Biochemist: What surface does this 90-residue minibinder cover on its target, a Lahexavirus phage protein?

Target: MRKYNLIRNDQAPMDILAEKFKTDSKDYIFSKYDPVTTYDVVVAIIPVSSVVQITSEEIEAPKRNYKITMMGDKVEHVCAECAVIMEGDMVFLNYDGDYTSFTTVTQLPVNKIIKTEVVD

Starting binder: MTKEEQVEQIKKEFREQVRPIVQRLKKLHGVYISPHFPGAPLTQEDLLLMVEQEKIRRKALKRLKEVMKDSPQGDLNEAKRRIFQIPSHL

The two are predicted to dock like this:
Amino acid sequence: MRKYNLIRNDQAPMDILAEKFKTDSKDYIFSKYDPVTTYDVVVAIIPVSSVVQITSEEIEAPKRNYKITMMGDKVEHVCAECAVIMEGDMVFLNYDGDYTSFTTVTQLPVNKIIKTEVVD
Amino acid sequence: MTKEEQVEQIKKEFREQVRPIVQRLKKLHGVYISPHFPGAPLTQEDLLLMVEQEKIRRKALKRLKEVMKDSPQGDLNEAKRRIFQIPSHL
């Protein structure tokens, strides 16, 4: 897994977690393997013309620190390998050592979430 | 209608149904981010759009599984990639 840092024209910098990207005629297409779907999924599509620079680094710790702002300004902190949307919930997952199954760390109803962030 | 024609129809309908969601996410962020994008700061509007997008995907997946119920798992997995990978120009 790589963390891609994009410096963009007249837009805030952007971080993308993905395994790879490719370019078509107009866009960078970032993708990763998704163990939930069992195939590569598109993570983001970014116009080439909007990007000044792409740098990246290998991520040594696969778990991410999520800061979740809930209704009533309550804050939840979740450490998990990924987060996915399932049936109205945001579900935080860890995979087993061979990636054949996953364990739910927690799940939060989307209608109670004001915003989410990855904090390093 | 043949199996291939049904798969193509599911793809067409899925893409038309998700188009307004994809376009709204592009407007909100300046670029398309998917429900599988774990690193972005996301607002409640983003999350609700992504919930709706996932509902549309699951409905299309159910139809696909019915069409391909007698097919090898590898053929089903290839059809999933063909349908659900959003093209850059959507």

Structural biologist: Mostly strands, with hydrophobic side chains and exposed backbone, plus nearby loops and a short helix. All structures and outcomes here are computed, so experiments might disagree.

Biochemist: Binder Ala40 grazes target Thr116, and Leu48 rests on target Val110. Tell me what Ala40 to Arg with Leu48 to Glu does to affinity.

Structural biologist: Lowers it, by prediction. No reliable pose emerges, though putting charge against a hydrophobic valine is plausibly costly.

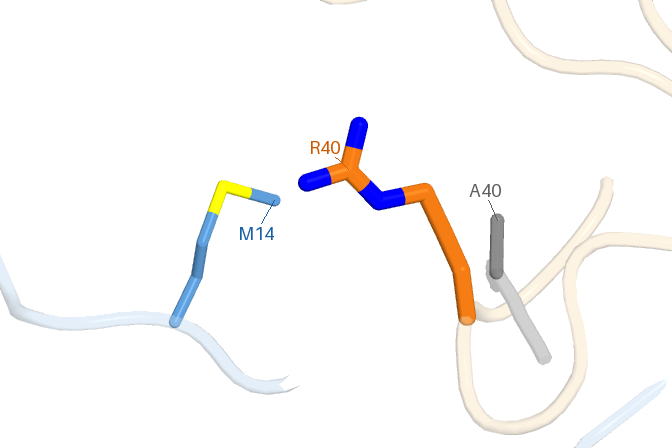
Ala40 to Arg near target Met14, with the old side chain gray, the new orange and target residues blue. Only one of the repeated predictions is pictured each time, with dashes for its possible hydrogen bonds; the description keeps to bonds found in a majority of the models.

Biochemist: Binder Leu42 hydrogen-bonds to target Thr116, backbone to backbone; Pro87 brushes target Ile45. Is Leu42 to Val with Pro87 to Ser better, worse or the same?

Structural biologist: Predicted worse. The backbone bond survives, but Ser87 has no stable contact, and binder Ser88 stops packing against target Asp27. Losing proline may loosen the tail.

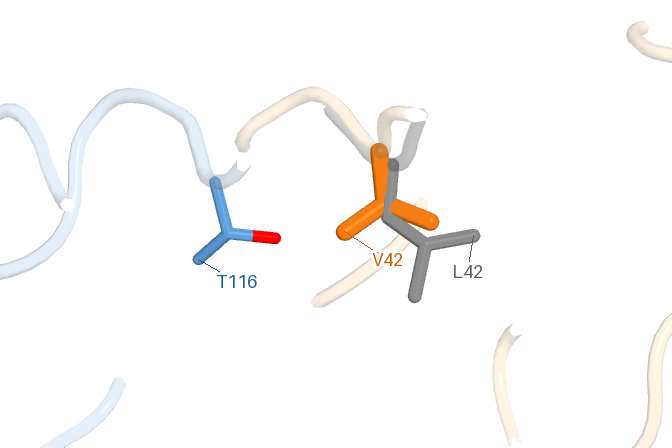
Leu42 to Val beside target Thr116.

Biochemist: Binder His36 touches target Val41; Gln85 hydrogen-bonds to target Asp40's backbone. Say whether His36 to Gln with Gln85 to Glu raises binding.

Structural biologist: It does in the model, making this the running best. Gln36 meets target Lys32, and Glu85 forms a salt bridge with target Lys22, perhaps outweighing repulsion from Asp40. Either swap could be responsible.

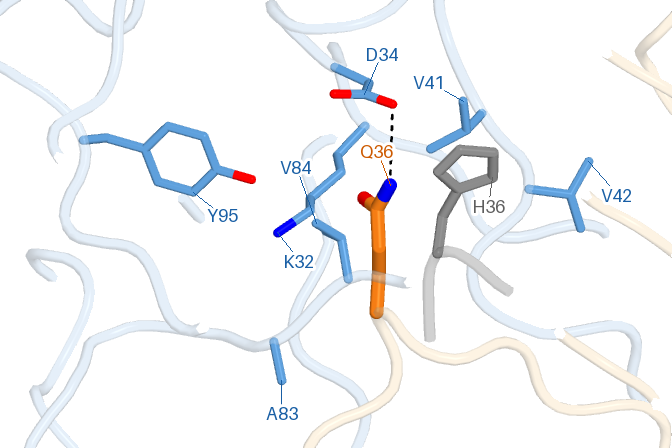
His36 to Gln among target Lys32, Asp34 and Val41.

Biochemist: Binder Ser34 hydrogen-bonds to the backbone of target Val42 and Val43; Gln36 touches target Lys32. Might Ser34 to Asp with Gln36 to Phe bind more poorly?

Structural biologist: Yes, poorer binding is expected. Phe36 reaches target Ala83, Val84 and Met90, but Asp34 loses serine's side-chain bonds, probably leaving its charge poorly satisfied.

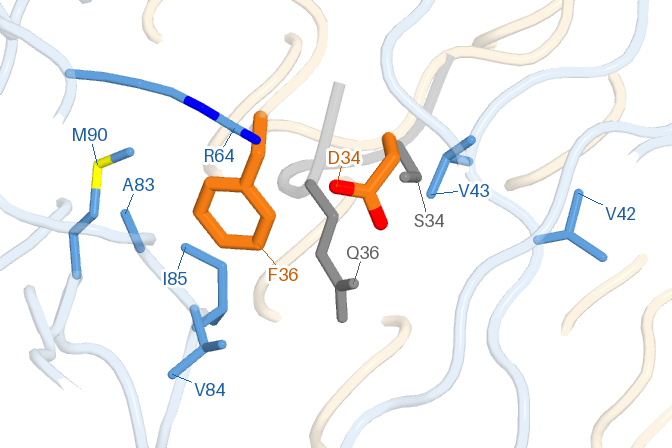
Ser34 to Asp and Gln36 to Phe, with target Val42, Val43, Val84 and Met90.

Biochemist: Binder Gln44 bonds to the backbone of target Asn111, Ile113 and Ile114; Ile86 skims target Ile29, Val42 and Ile45. With Gln44 to Glu and Ile86 to Met, would binding strengthen?

Structural biologist: No, it is predicted to weaken. The binder shifts, Glu44 disengages, and Met86 only grazes Val42. Glutamate cannot donate hydrogen bonds as glutamine's amide does, which likely matters here.

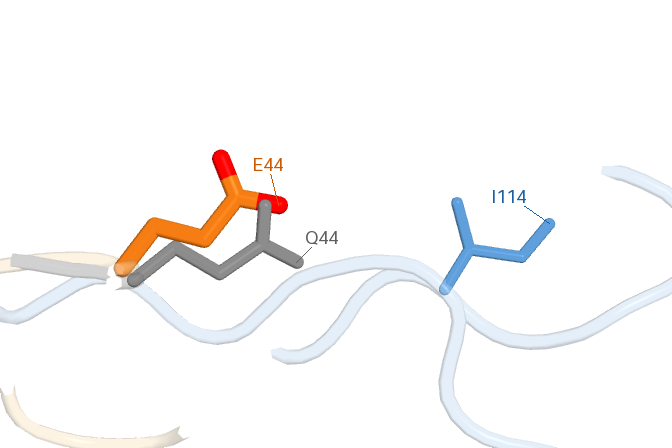
Gln44 to Glu near target Ile114, with the old binder laid onto the new pose.

Biochemist: Binder Gln36 touches target Lys32; Lys80 bonds to target Thr38 and lies against Tyr39. What does Gln36 to Phe with Lys80 to His do to affinity?

Structural biologist: Predicted affinity falls. Phe36 contacts target Asp34, Thr37 and Val41. His80 keeps Tyr39 but loses the Thr38 bond, perhaps for lack of reach.

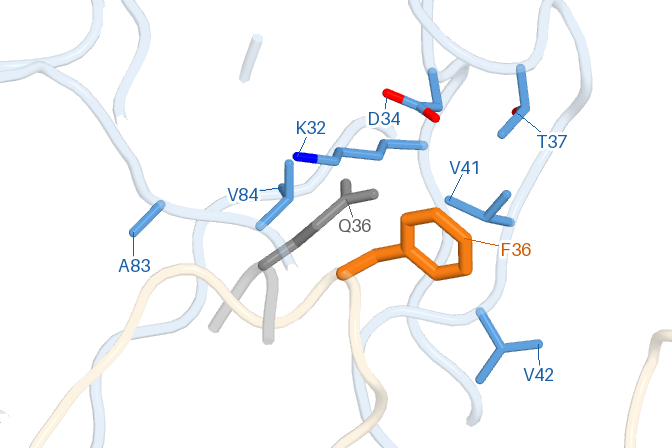
Gln36 to Phe among target Lys32, Asp34, Thr37 and Val41.

Biochemist: Binder Leu42 pairs with target Thr116; Glu54 lies against target Ile85 and Met86 and bonds to Glu87's backbone. How does Leu42 to Asn with Glu54 to Asp compare with the running best?

Structural biologist: Worse, as modelled. Both hydrogen bonds persist, but Asp54 loses Met86, and binder Val51 loses Ile85. Reduced packing may contribute.

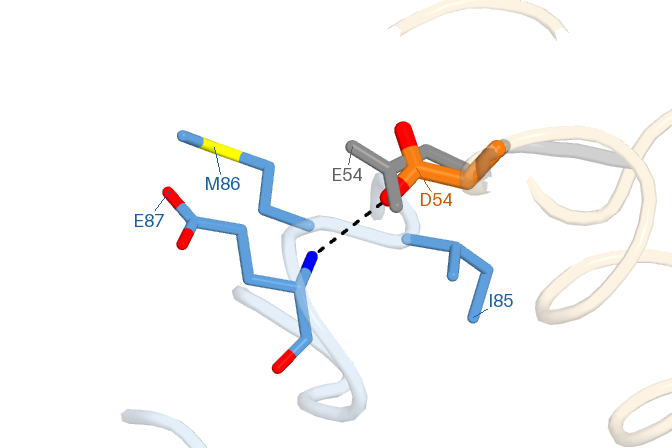
Glu54 to Asp beside target Ile85, Met86 and Glu87.

Biochemist: Binder Leu42 has that backbone bond, while His89 has no lasting contact. Does Leu42 to Phe with His89 to Tyr raise binding?

Structural biologist: It does, by prediction, and both carry forward. Phe42 keeps the bond, Tyr89 stays unengaged, and binder Pro38 gains target Ile16. These contacts don't readily explain the improvement.

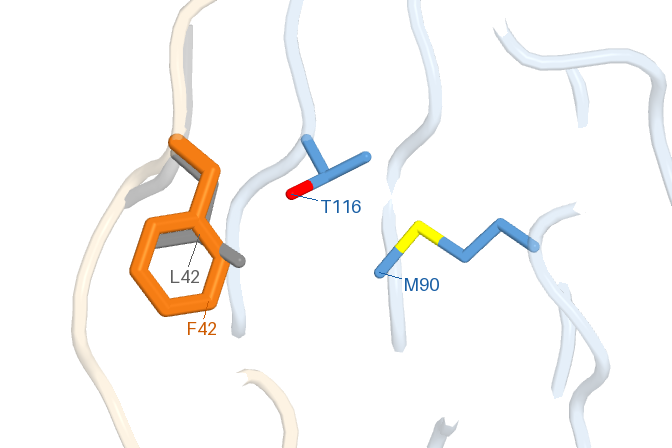
Leu42 to Phe with target Met90 and Thr116.

Biochemist: Binder Phe37 covers target Met14, Ile16, Val43 and Ala44; Glu85 pairs with target Lys22. Might Phe37 to Tyr with Glu85 to Phe bind more poorly?

Structural biologist: No, better binding is expected, and this becomes the running best. Tyr37 keeps only Met14 and Ile16, while Phe85 settles against target Lys22 and Ile29. That packing may outweigh an exposed salt bridge, though neither swap is isolated.

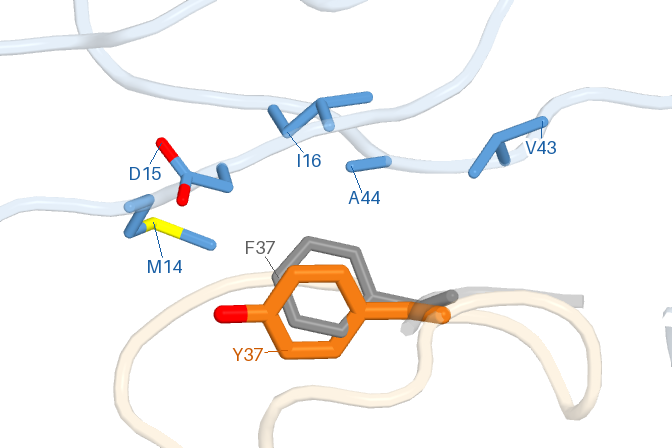
Phe37 to Tyr among target Met14, Ile16, Val43 and Ala44.

Biochemist: Binder Glu54 contacts target Ile85 through Glu87; Arg57 bonds to and leans on target Tyr39. Would Glu54 to Ala with Arg57 to Met strengthen binding?

Structural biologist: No, predicted binding weakens greatly. Ala54 scarcely reaches Ile85, and Met57 holds nothing steadily. Losing two hydrogen-bonding anchors from one helix is the likely cause.

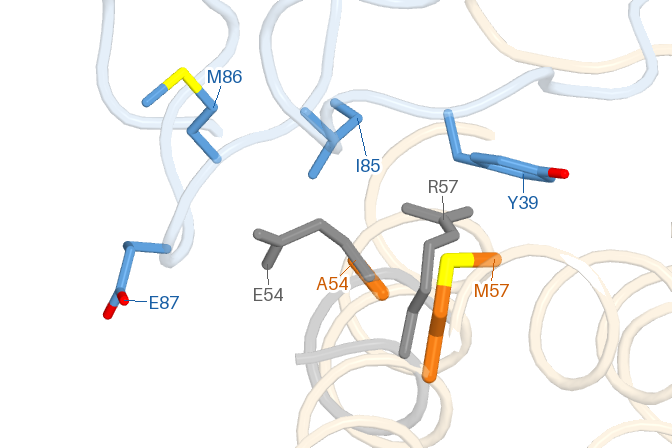
Glu54 to Ala and Arg57 to Met, with target Tyr39, Ile85, Met86 and Glu87.

Biochemist: Binder Phe42 pairs with target Thr116; Val51 sits against target Ile85, Gly88 and Val110. Tell me what Phe42 to Ser with Val51 to Ile does to affinity.

Structural biologist: Lowers it sharply in the model. Both positions keep their contacts, but binder Ser34 and Gln36 each lose a hydrogen bond. Lost bulk at 42 or crowding at 51 might disturb their loop.

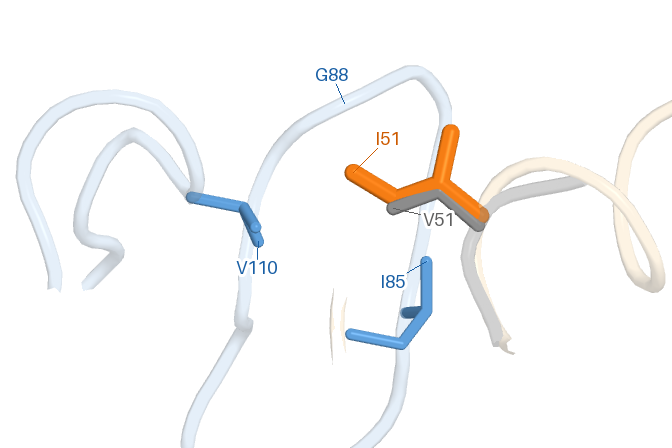
Val51 to Ile against target Ile85, Gly88 and Val110.

Biochemist: Binder Met50 grazes target Ile85; Ile86 now rests on target Val42 and Ile45. Is Met50 to Ile with Ile86 to Val better, worse or the same?

Structural biologist: Far worse, by prediction. The variant has no dependable pose, so contacts cannot explain why such conservative swaps cost so much.

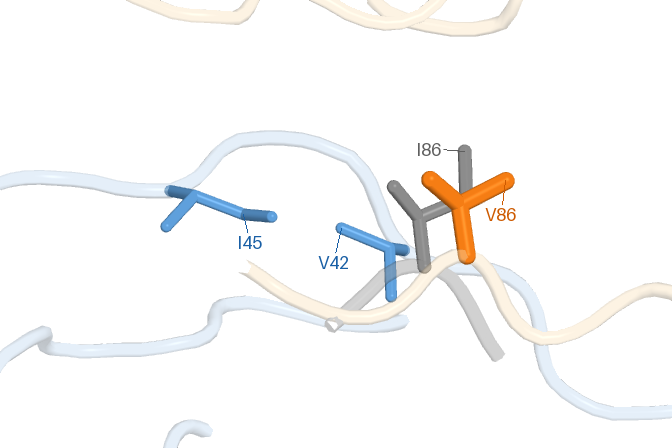
Ile86 to Val with target Val42 and Ile45.

Biochemist: Binder Pro41 touches target Lys115; Glu54 still spans target Ile85 through Glu87. Say whether Pro41 to Val with Glu54 to Asp raises binding.

Structural biologist: It doesn't; predicted binding is about level, so the running best stands. Val41 keeps Lys115. Asp54 loses Met86 but retains its bond, and a salt bridge from binder Arg58 to target Glu87 may compensate. This hints that Asn42 is the liability in the earlier Asp54 variant.

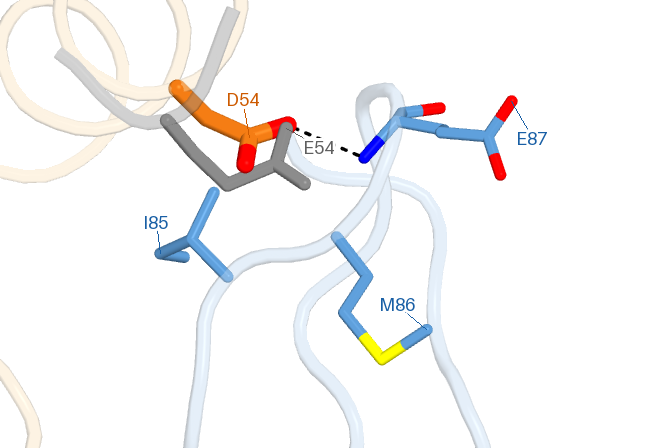
Glu54 to Asp alongside target Ile85, Met86 and Glu87.

Biochemist: Binder Gln44 bonds to target Asn111, Ile113 and Ile114; Lys80 contacts target Thr38 and Tyr39. Might Gln44 to Asn with Lys80 to Arg bind more poorly?

Structural biologist: Yes, that is the prediction. Asn44 trades Asn111 for target Val110's backbone, and Arg80 keeps Thr38 but leaves Tyr39. Side-chain length and shape seem to matter even when chemistry is conserved.

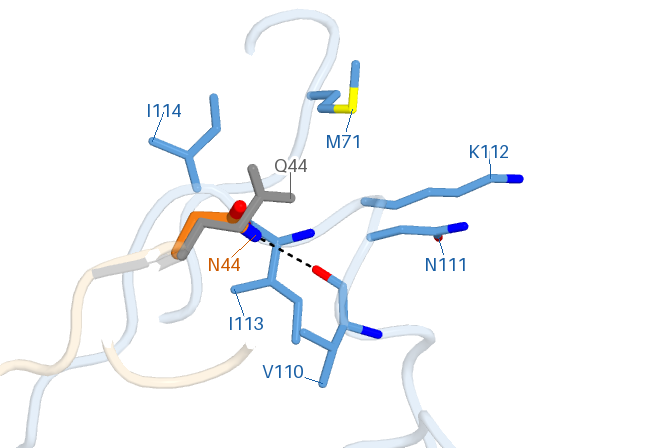
Gln44 to Asn among target Val110, Asn111, Ile113 and Ile114.

Biochemist: Binder Arg57 holds target Tyr39; Ile86 covers target Val42 and Ile45. With Arg57 to Tyr and Ile86 to Lys, would binding get stronger?

Structural biologist: No, it is expected to weaken. Tyr57 only brushes target Thr37 and Tyr39. Lys86 touches target Ile29 and Ile45 and forms salt bridges with Asp24 and Asp27, apparently too little to repay the losses.

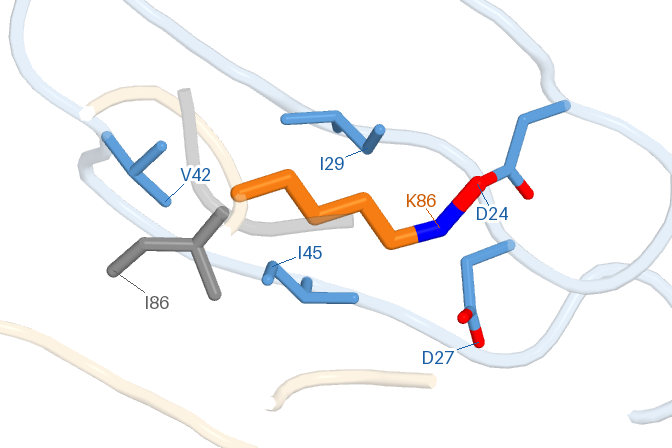
Ile86 to Lys with target Asp24, Asp27, Ile29, Val42 and Ile45.

Biochemist: Binder Gln36 now bonds to target Asp34 and touches Cys82 and Val84; binder Phe84 meets target Tyr39. What does Gln36 to Arg with Phe84 to Lys do to affinity?

Structural biologist: Lowers it, as computed. Arg36 forms a salt bridge with target Asp34 and bonds to Tyr95 but approaches positively charged Lys32, while binder Lys84 disengages. Repulsion or lost aromatic packing could be responsible.

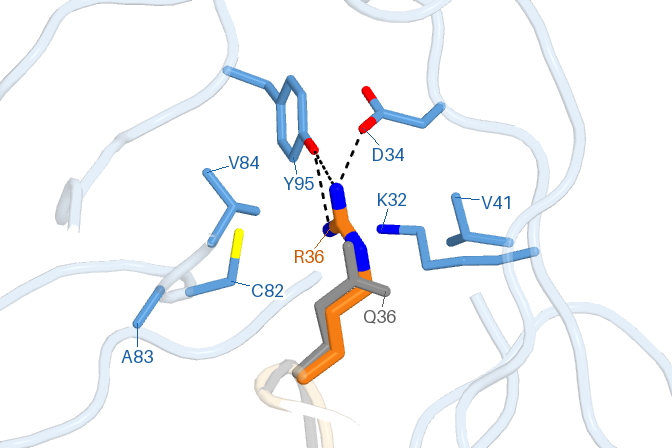
Gln36 to Arg among target Lys32, Asp34, Val41 and Tyr95.

Biochemist: Binder Thr43 skims target Ile114 and Lys115; Arg57 holds target Tyr39. Is Thr43 to Ile with Arg57 to Gln better, worse or the same?

Structural biologist: Predicted worse. Ile43 remains peripheral, and Gln57 bonds to Tyr39 without packing against it, suggesting that arginine's long side chain contributes too.

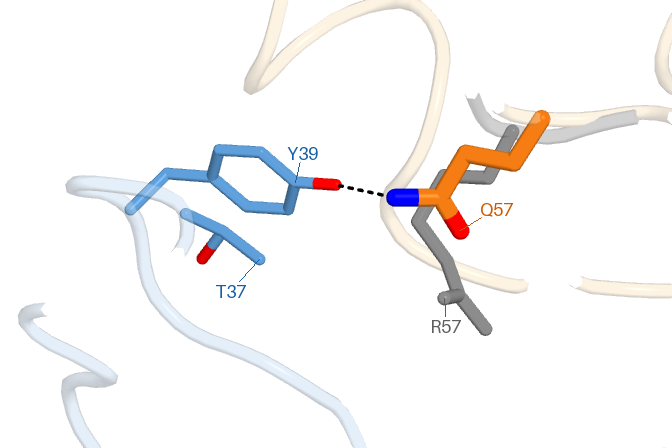
Arg57 to Gln near target Thr37 and Tyr39.

Biochemist: Which design is best overall?

Structural biologist: The one carrying His36 to Gln, Phe37 to Tyr, Leu42 to Phe, Gln85 to Phe (by way of Glu) and His89 to Tyr. It is predicted to bind far better than the start, with a confidently modelled interface.

Its sequence: MTKEEQVEQIKKEFREQVRPIVQRLKKLHGVYISPQYPGAPFTQEDLLLMVEQEKIRRKALKRLKEVMKDSPQGDLNEAKRRIFFIPSYL

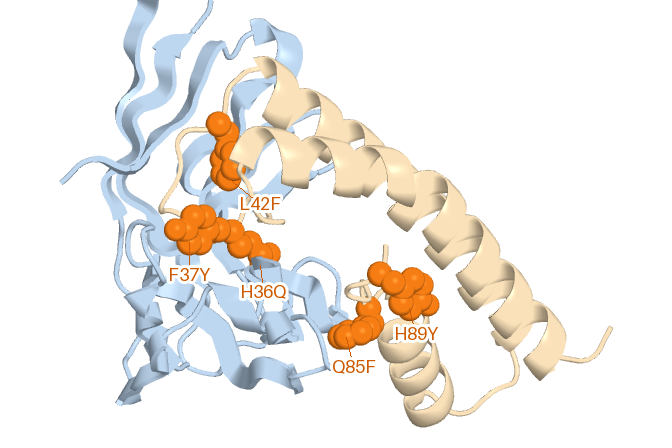
The final complex, with the target pale blue, the binder pale orange and side chains that differ from the start as orange spheres.

Biochemist: So what does this target want from a binder?

Structural biologist: The predictions favor backbone pairing surrounded by hydrophobic packing. Binder Tyr32, Ser34, Phe42 and Gln44 pair with target Ile45, Val43, Thr116 and Ile114, respectively, while binder Leu47, Leu48 and Val51 cover target Val110.

On the binder, they favor a small hydroxyl at 34, glutamine amides at 36 and 44, an acid at 54, aromatic rings at 37, 42 and 85, and isoleucine at 86. Arg57, Lys80 and Phe84 supply long or aromatic side chains around target Tyr39.

They disfavor acids at binder positions 34, 44 and 48, phenylalanine or arginine at 36, small or polar residues at 42, and giving up packing for salt bridges. Because the swaps come in pairs, each single-position preference remains an inference.